# A minibinder against a Pseudomonas CdiI immunity protein

A glutamate at the end of a helix stood out on the target, a CdiI immunity protein domain-containing protein from Pseudomonas: three basic side chains of the starting minibinder converged on it.

Target sequence: MKNNYPELFQFFGCYFHQDWMCESSEPDDVVNLFVSESVPQTIEAVKKEILVLLMMSFGEEELREFLMDEMPCNYCYWLDWESAEAWLNHILEILSSDNVDLDEC

Starting binder, 94 residues: GVTLILEVDGVKHEFTPEDAKEMIDVEYKPDAPLRFKAARSDGTVVIEEEYASISPSQVRLARAEVKRVKADPSVDVEARRVLRPLLGYLYSLQ

Predicted complex (target, then binder):
Amino acid sequence: MKNNYPELFQFFGCYFHQDWMCESSEPDDVVNLFVSESVPQTIEAVKKEILVLLMMSFGEEELREFLMDEMPCNYCYWLDWESAEAWLNHILEILSSDNVDLDEC
Amino acid sequence: GVTLILEVDGVKHEFTPEDAKEMIDVEYKPDAPLRFKAARSDGTVVIEEEYASISPSQVRLARAEVKRVKADPSVDVEARRVLRPLLGYLYSLQ
């Protein structure tokens, strides 16, 4: 499964690694760090892969396993979000507001 | 520019900010020697480290050093673009 999402593999592995809390105090700060370090083409590639992942309509258990075991993502999103889908949509909103339109705040 | 040389098990791999994401594909053996060096084109060394093996304790030391260097305000964005994939690679070794 991770072979189909190479940009998400890079994103989660490089930014939501085991010690991510040493670099950032909150998950949204991690996403903003990714934006600050990345060229626009990389940001768009991550956005596209999130959209593809969401369109596959995986169940919550499958998305959790993908995020926690295959990437892996070391942020326990379910403590703050109703579902992986909700958190992934939130990430997509952050990535879109930094590149396109800030009126949504 | 900045160039990162990653040496695992005696095999050298060279990366620039533009292709550093390919670093994740570098194969390793659990006890292989690990070396890496990032330097600017003018010869300025950003980081240079050598570890006897890819073991949990040695990899933890490598991660800590890469994070320390990345935290230095003097390290520019091109250097950060090779150091971030290197950090990701080091976390993938577990």

That glutamate, E37, formed an acidic surface with the target's D19 and E23, facing the binder's second and third helices. The binder's first helix lay against target E7, F9 and Q10. All structures and outcomes here were predicted by computer, and none was measured. Each variant was made from, and compared with, the best design up to that point, called the incumbent.

## The central loop and its flanking helices

R63->H changed an arginine on the binder's second helix that only grazed target Q18. The variant ranked far worse, and no reliable complex was predicted. So slight a contact did not explain the drop, though losing positive charge near an acidic surface may have contributed.

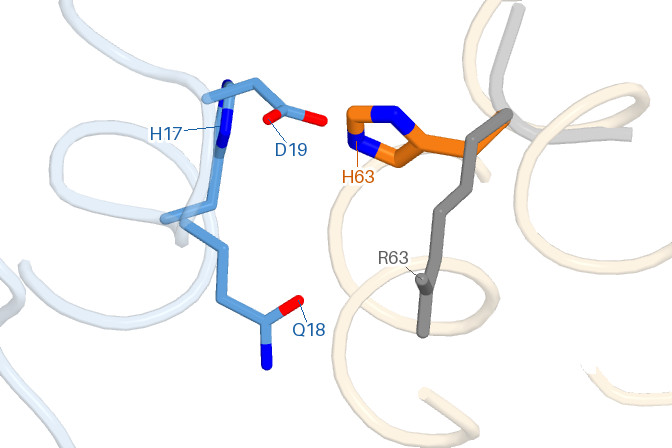
R63->H laid onto the incumbent's pose, with the old side chain in gray, the new one in orange and target H17, Q18 and D19 in blue. Here and below, any dashes link polar atoms that lie close in one sampled model; the discussion ignores those that don't recur across predictions.

R84->M replaced a third-helix arginine that hydrogen-bonded to the backbone of target C14, rested against C14 and Y15, and formed salt bridges with E23 and E37. Predicted affinity decreased sharply, leaving the binder's placement uncertain. Methionine offered a long, flexible chain, but presumably could not stand in for the charged, hydrogen-bonding guanidinium group.

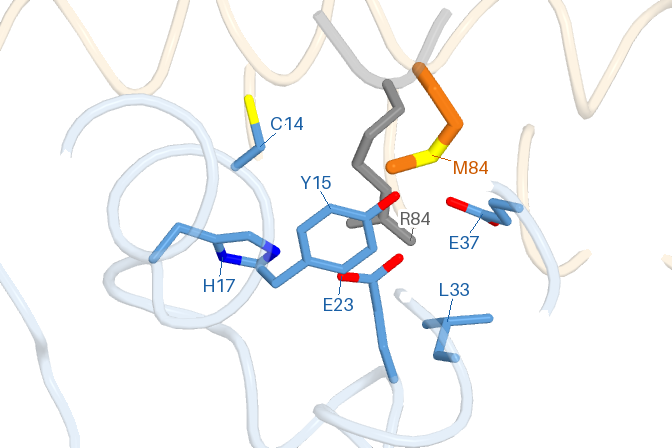
R84->M overlaid on the incumbent's pose, among target C14, Y15, E23 and E37.

On the first helix, I24->Q put an amide in place of an isoleucine that leaned on target F9. This variant ranked better and became the incumbent. The glutamine kept the F9 contact, and its polar tip probably suited the neighborhood of target Q10 better than a pure hydrocarbon did.

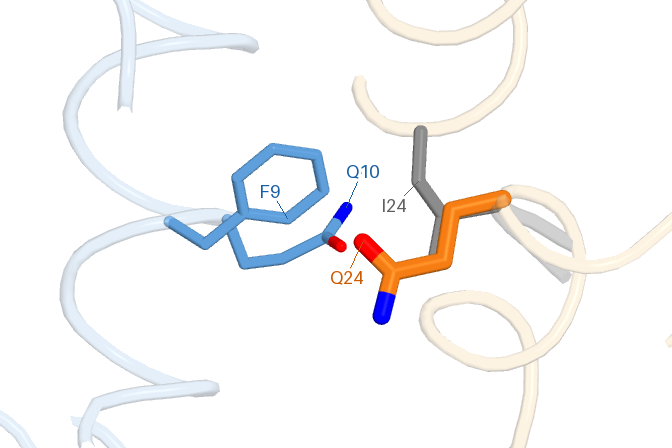
I24->Q beside target F9 and Q10.

R84->H put an imidazole where the binder's arginine had bridged target E23 and E37 and contacted C14 and Y15. It ranked far below the incumbent, with no dependable binding mode. Histidine, shorter and mostly uncharged at neutral pH, was unlikely to reach or satisfy both carboxylates.

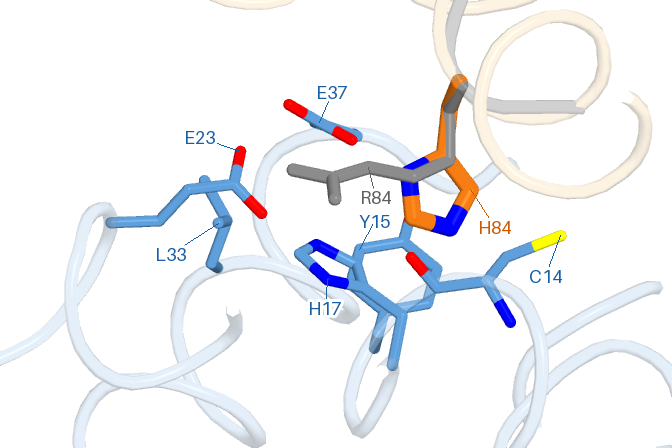
R84->H on the incumbent's pose, with target C14, Y15, E23 and E37.

R80->E reversed the charge of a third-helix residue that lightly touched target E37. A large decrease in predicted affinity followed, and the complex could not be modelled with confidence. The likely cause was repulsion between the new carboxylate and E37, which would have required little direct contact.

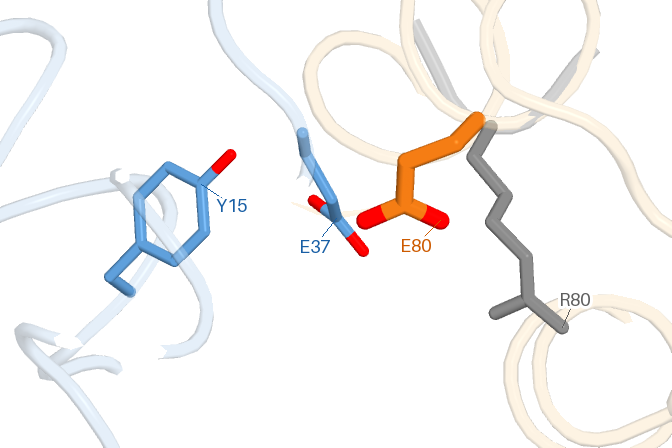
R80->E superimposed on the incumbent's pose, near target Y15 and E37.

## Along the binder's first and third helices

K21->S shortened a first-helix lysine that paired with target E7 and lay against Q10. The variant ranked worse. Serine still touched Q10 but made no salt bridge, suggesting that the charge pair with E7 had been useful.

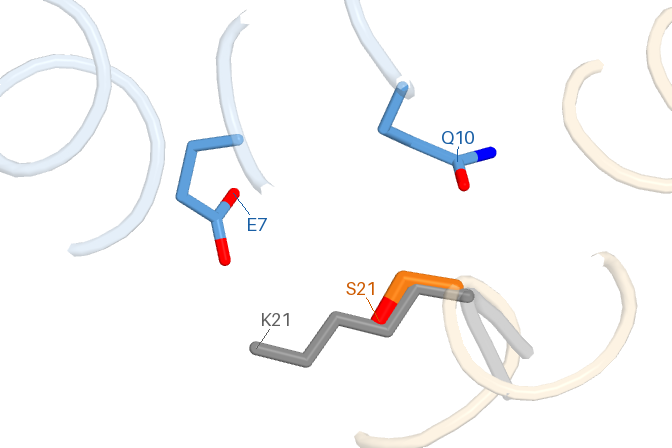
K21->S next to target E7 and Q10.

L87->F enlarged a third-helix leucine that made only glancing contact with target H17 and E23. Predicted affinity fell steeply, and no trustworthy pose emerged. The rigid ring may have crowded those residues where the smaller leucine fitted.

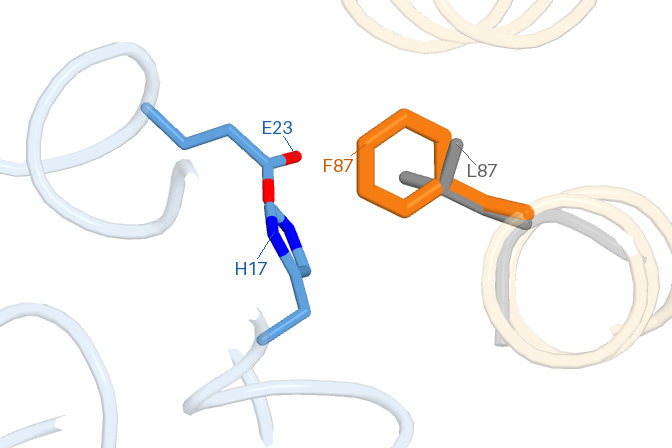
L87->F laid onto the incumbent's pose, by target H17 and E23.

One helical turn along, Y91->T replaced a tyrosine that stretched across target H17, Q18 and D19 and hydrogen-bonded to D19. The result ranked far worse and lacked a well-defined interface. Threonine had a hydroxyl too, but was probably too short to deliver it to D19 or to cover the loop as the ring had.

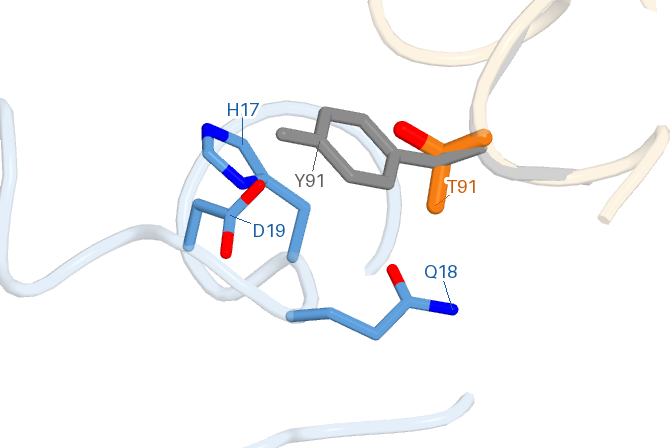
Y91->T on the incumbent's pose, facing target H17, Q18 and D19.

K21->E placed an acid where the binder's lysine met target E7 and Q10. Predicted affinity decreased greatly, and the binder found no convincing position. The order of lysine, then serine, then glutamate fitted an electrostatic explanation: serine merely gave up the attraction to E7, whereas glutamate likely turned it into repulsion.

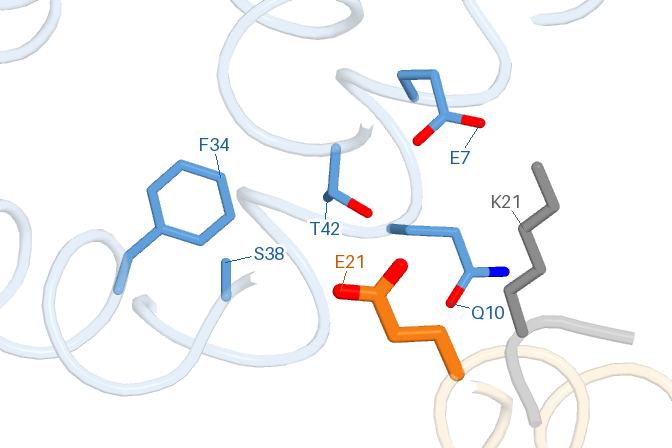
K21->E with target E7, Q10, F34, S38 and T42.

P85->K exchanged a third-helix proline, which just brushed target Q10 and C14, for a long basic side chain. The variant ranked far behind the incumbent, and its contacts could not be assigned reliably. Lysine may have been too large for the space, or proline may have shaped the helix usefully. The sparse starting contacts did not settle the matter.

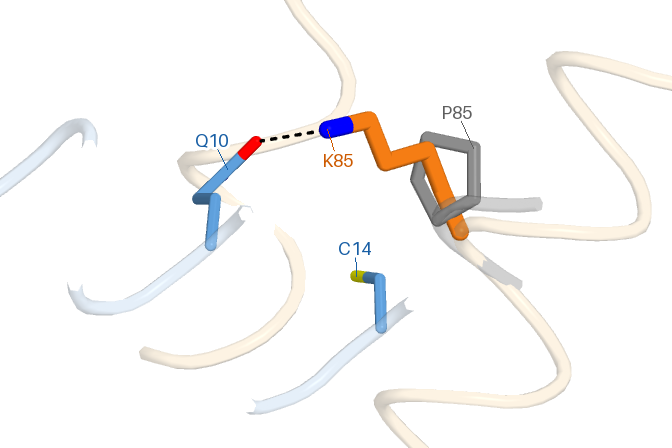
P85->K near target Q10 and C14.

## The acidic patch and an outlying binder loop

K29->P altered a binder loop residue that had no consistent contact with the target. Predicted affinity dropped markedly, with no credible docked arrangement. Contacts offered no explanation, but proline's constrained backbone and missing amide hydrogen could have distorted the loop.

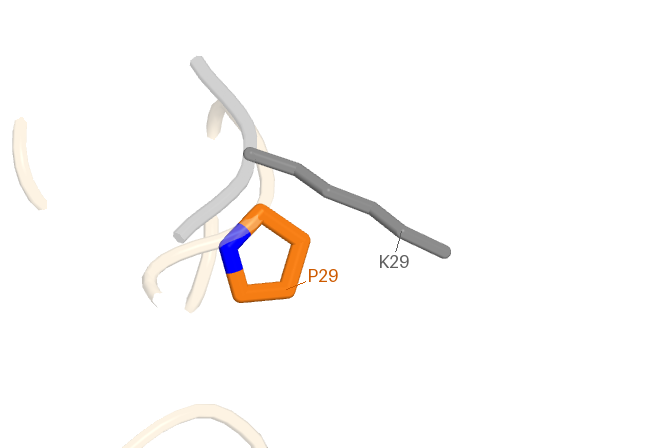
K29->P in the binder loop, with no target residue near enough to draw.

K67->R kept the charge of a second-helix residue that formed a salt bridge with target D19. Predicted affinity increased greatly, and the substitution joined Q24 in the incumbent. Arginine retained the salt bridge and also packed against D19. Its broad, flat guanidinium group probably engaged the aspartate more fully than lysine's single amine had.

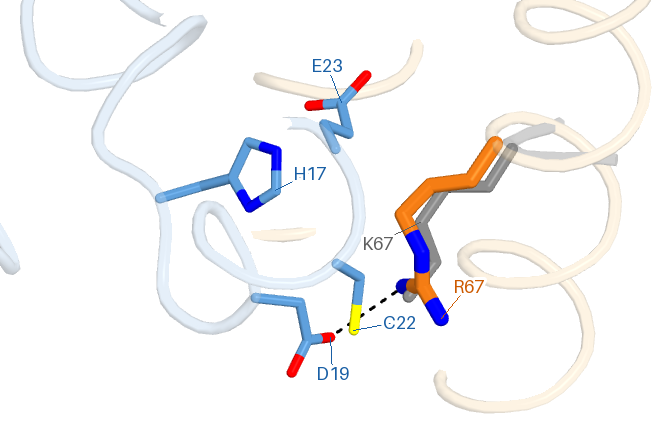
K67->R among target H17, D19, C22 and E23.

K29->V put a branched hydrophobic residue at the binder loop position that stood clear of the target. The ranking was essentially unchanged, so the incumbent kept its lysine. Valine made no lasting target contact either. The charge here thus appeared dispensable, pointing to the backbone as the source of proline's effect.

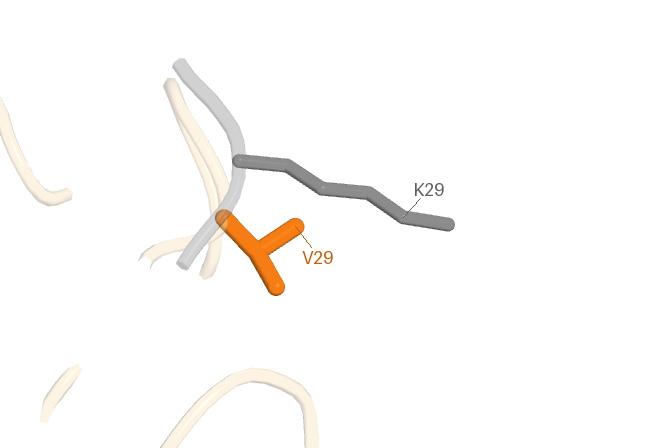
K29->V, with no target residue close enough to be shown.

K70->R lengthened a second-helix lysine that was salt-bridged to target E37. This variant ranked far worse. The arginine bridged both E23 and E37 on the target, but the binder's R81 lost its packing against E37. It may have disturbed R81 and competed with the binder's R84 for the same two glutamates, at a cost greater than the extra salt bridge repaid.

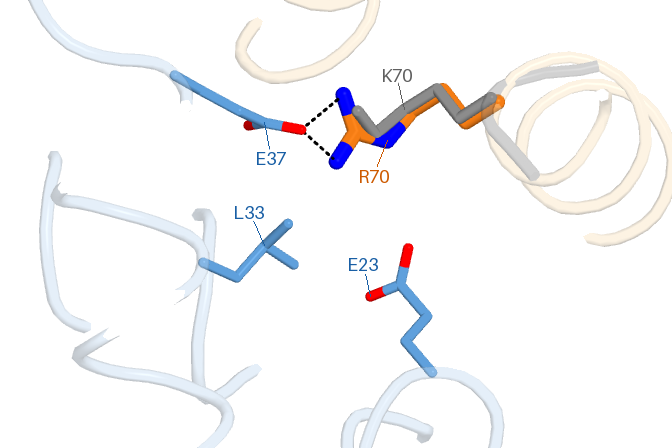
K70->R beside target E23, L33 and E37.

K70->L replaced that same lysine, the partner of target E37, with an uncharged side chain. Predicted affinity increased, and L70 was carried forward with Q24 and R67. Leucine only skimmed target E23 and E37, so new contacts hardly accounted for the gain. Together with the arginine variant, it suggested that this patch already had enough basic partners, and that withdrawing one let the third-helix arginines settle better.

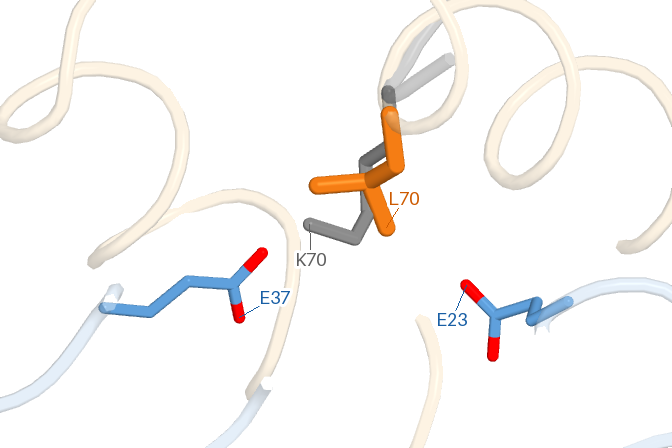
K70->L beside target E23 and E37.

R84->Y set a phenol ring in place of the binder arginine that engaged target C14, Y15, E23 and E37. The decrease in predicted affinity was large, and the bound geometry was unresolved. Tyrosine could pack and donate a hydrogen bond, but like methionine and histidine it apparently could not match arginine's combination of reach and charge.

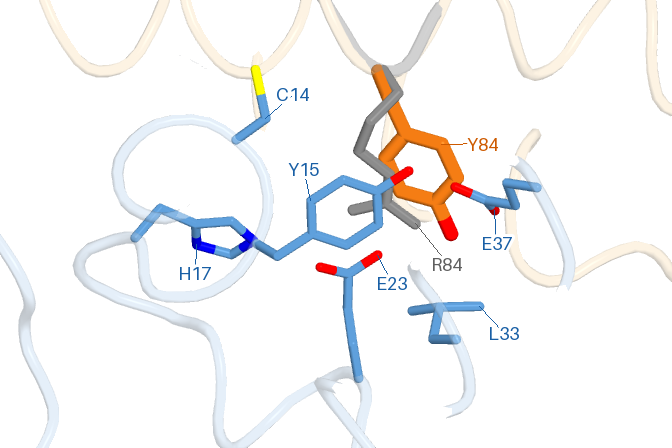
R84->Y overlaid on the incumbent's pose, among target C14, Y15, E23 and E37.

## The whole interface

The best design carried I24->Q + K67->R + K70->L and ranked far better than the start.

Its sequence: GVTLILEVDGVKHEFTPEDAKEMQDVEYKPDAPLRFKAARSDGTVVIEEEYASISPSQVRLARAEVRRVLADPSVDVEARRVLRPLLGYLYSLQ

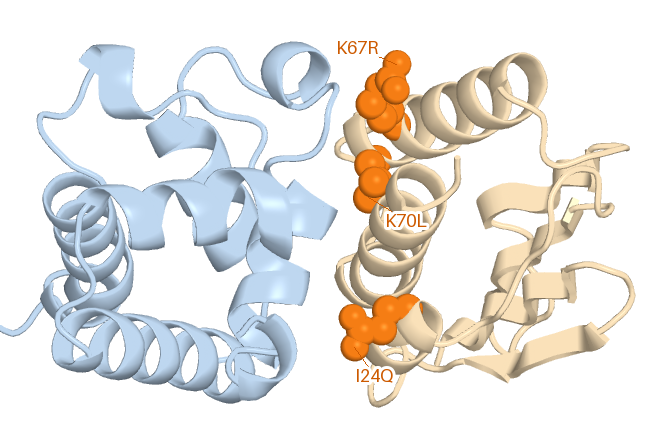
The final complex, with the target in pale blue, the binder in pale orange and the side chains that differ from the start as orange spheres.

In this confidently predicted complex, the binder's third helix carried much of the interface. The predictions favored arginine at binder position 84, reaching the backbone of target C14 and both E23 and E37, and tyrosine at 91, covering the target loop from H17 to D19. The binder's L87 rested on target H17. Its V77, R80 and R81 surrounded target E37, with R80 forming a salt bridge and R81 a hydrogen bond to the backbone.

On the binder's second helix, the predictions preferred arginine at 67, against target D19, but neutral leucine over either basic residue at 70. On the first helix they favored lysine at 21, opposite target E7, and glutamine at 24, which in the final model lay on target F9 and hydrogen-bonded to Q10.

They disfavored acids at binder positions 21 and 80, histidine at 63, phenylalanine at 87, lysine in place of P85 and proline at loop position 29. Overall, predicted binding benefited from well-placed positive charges facing the target's carboxylates, provided they did not crowd around E23 and E37.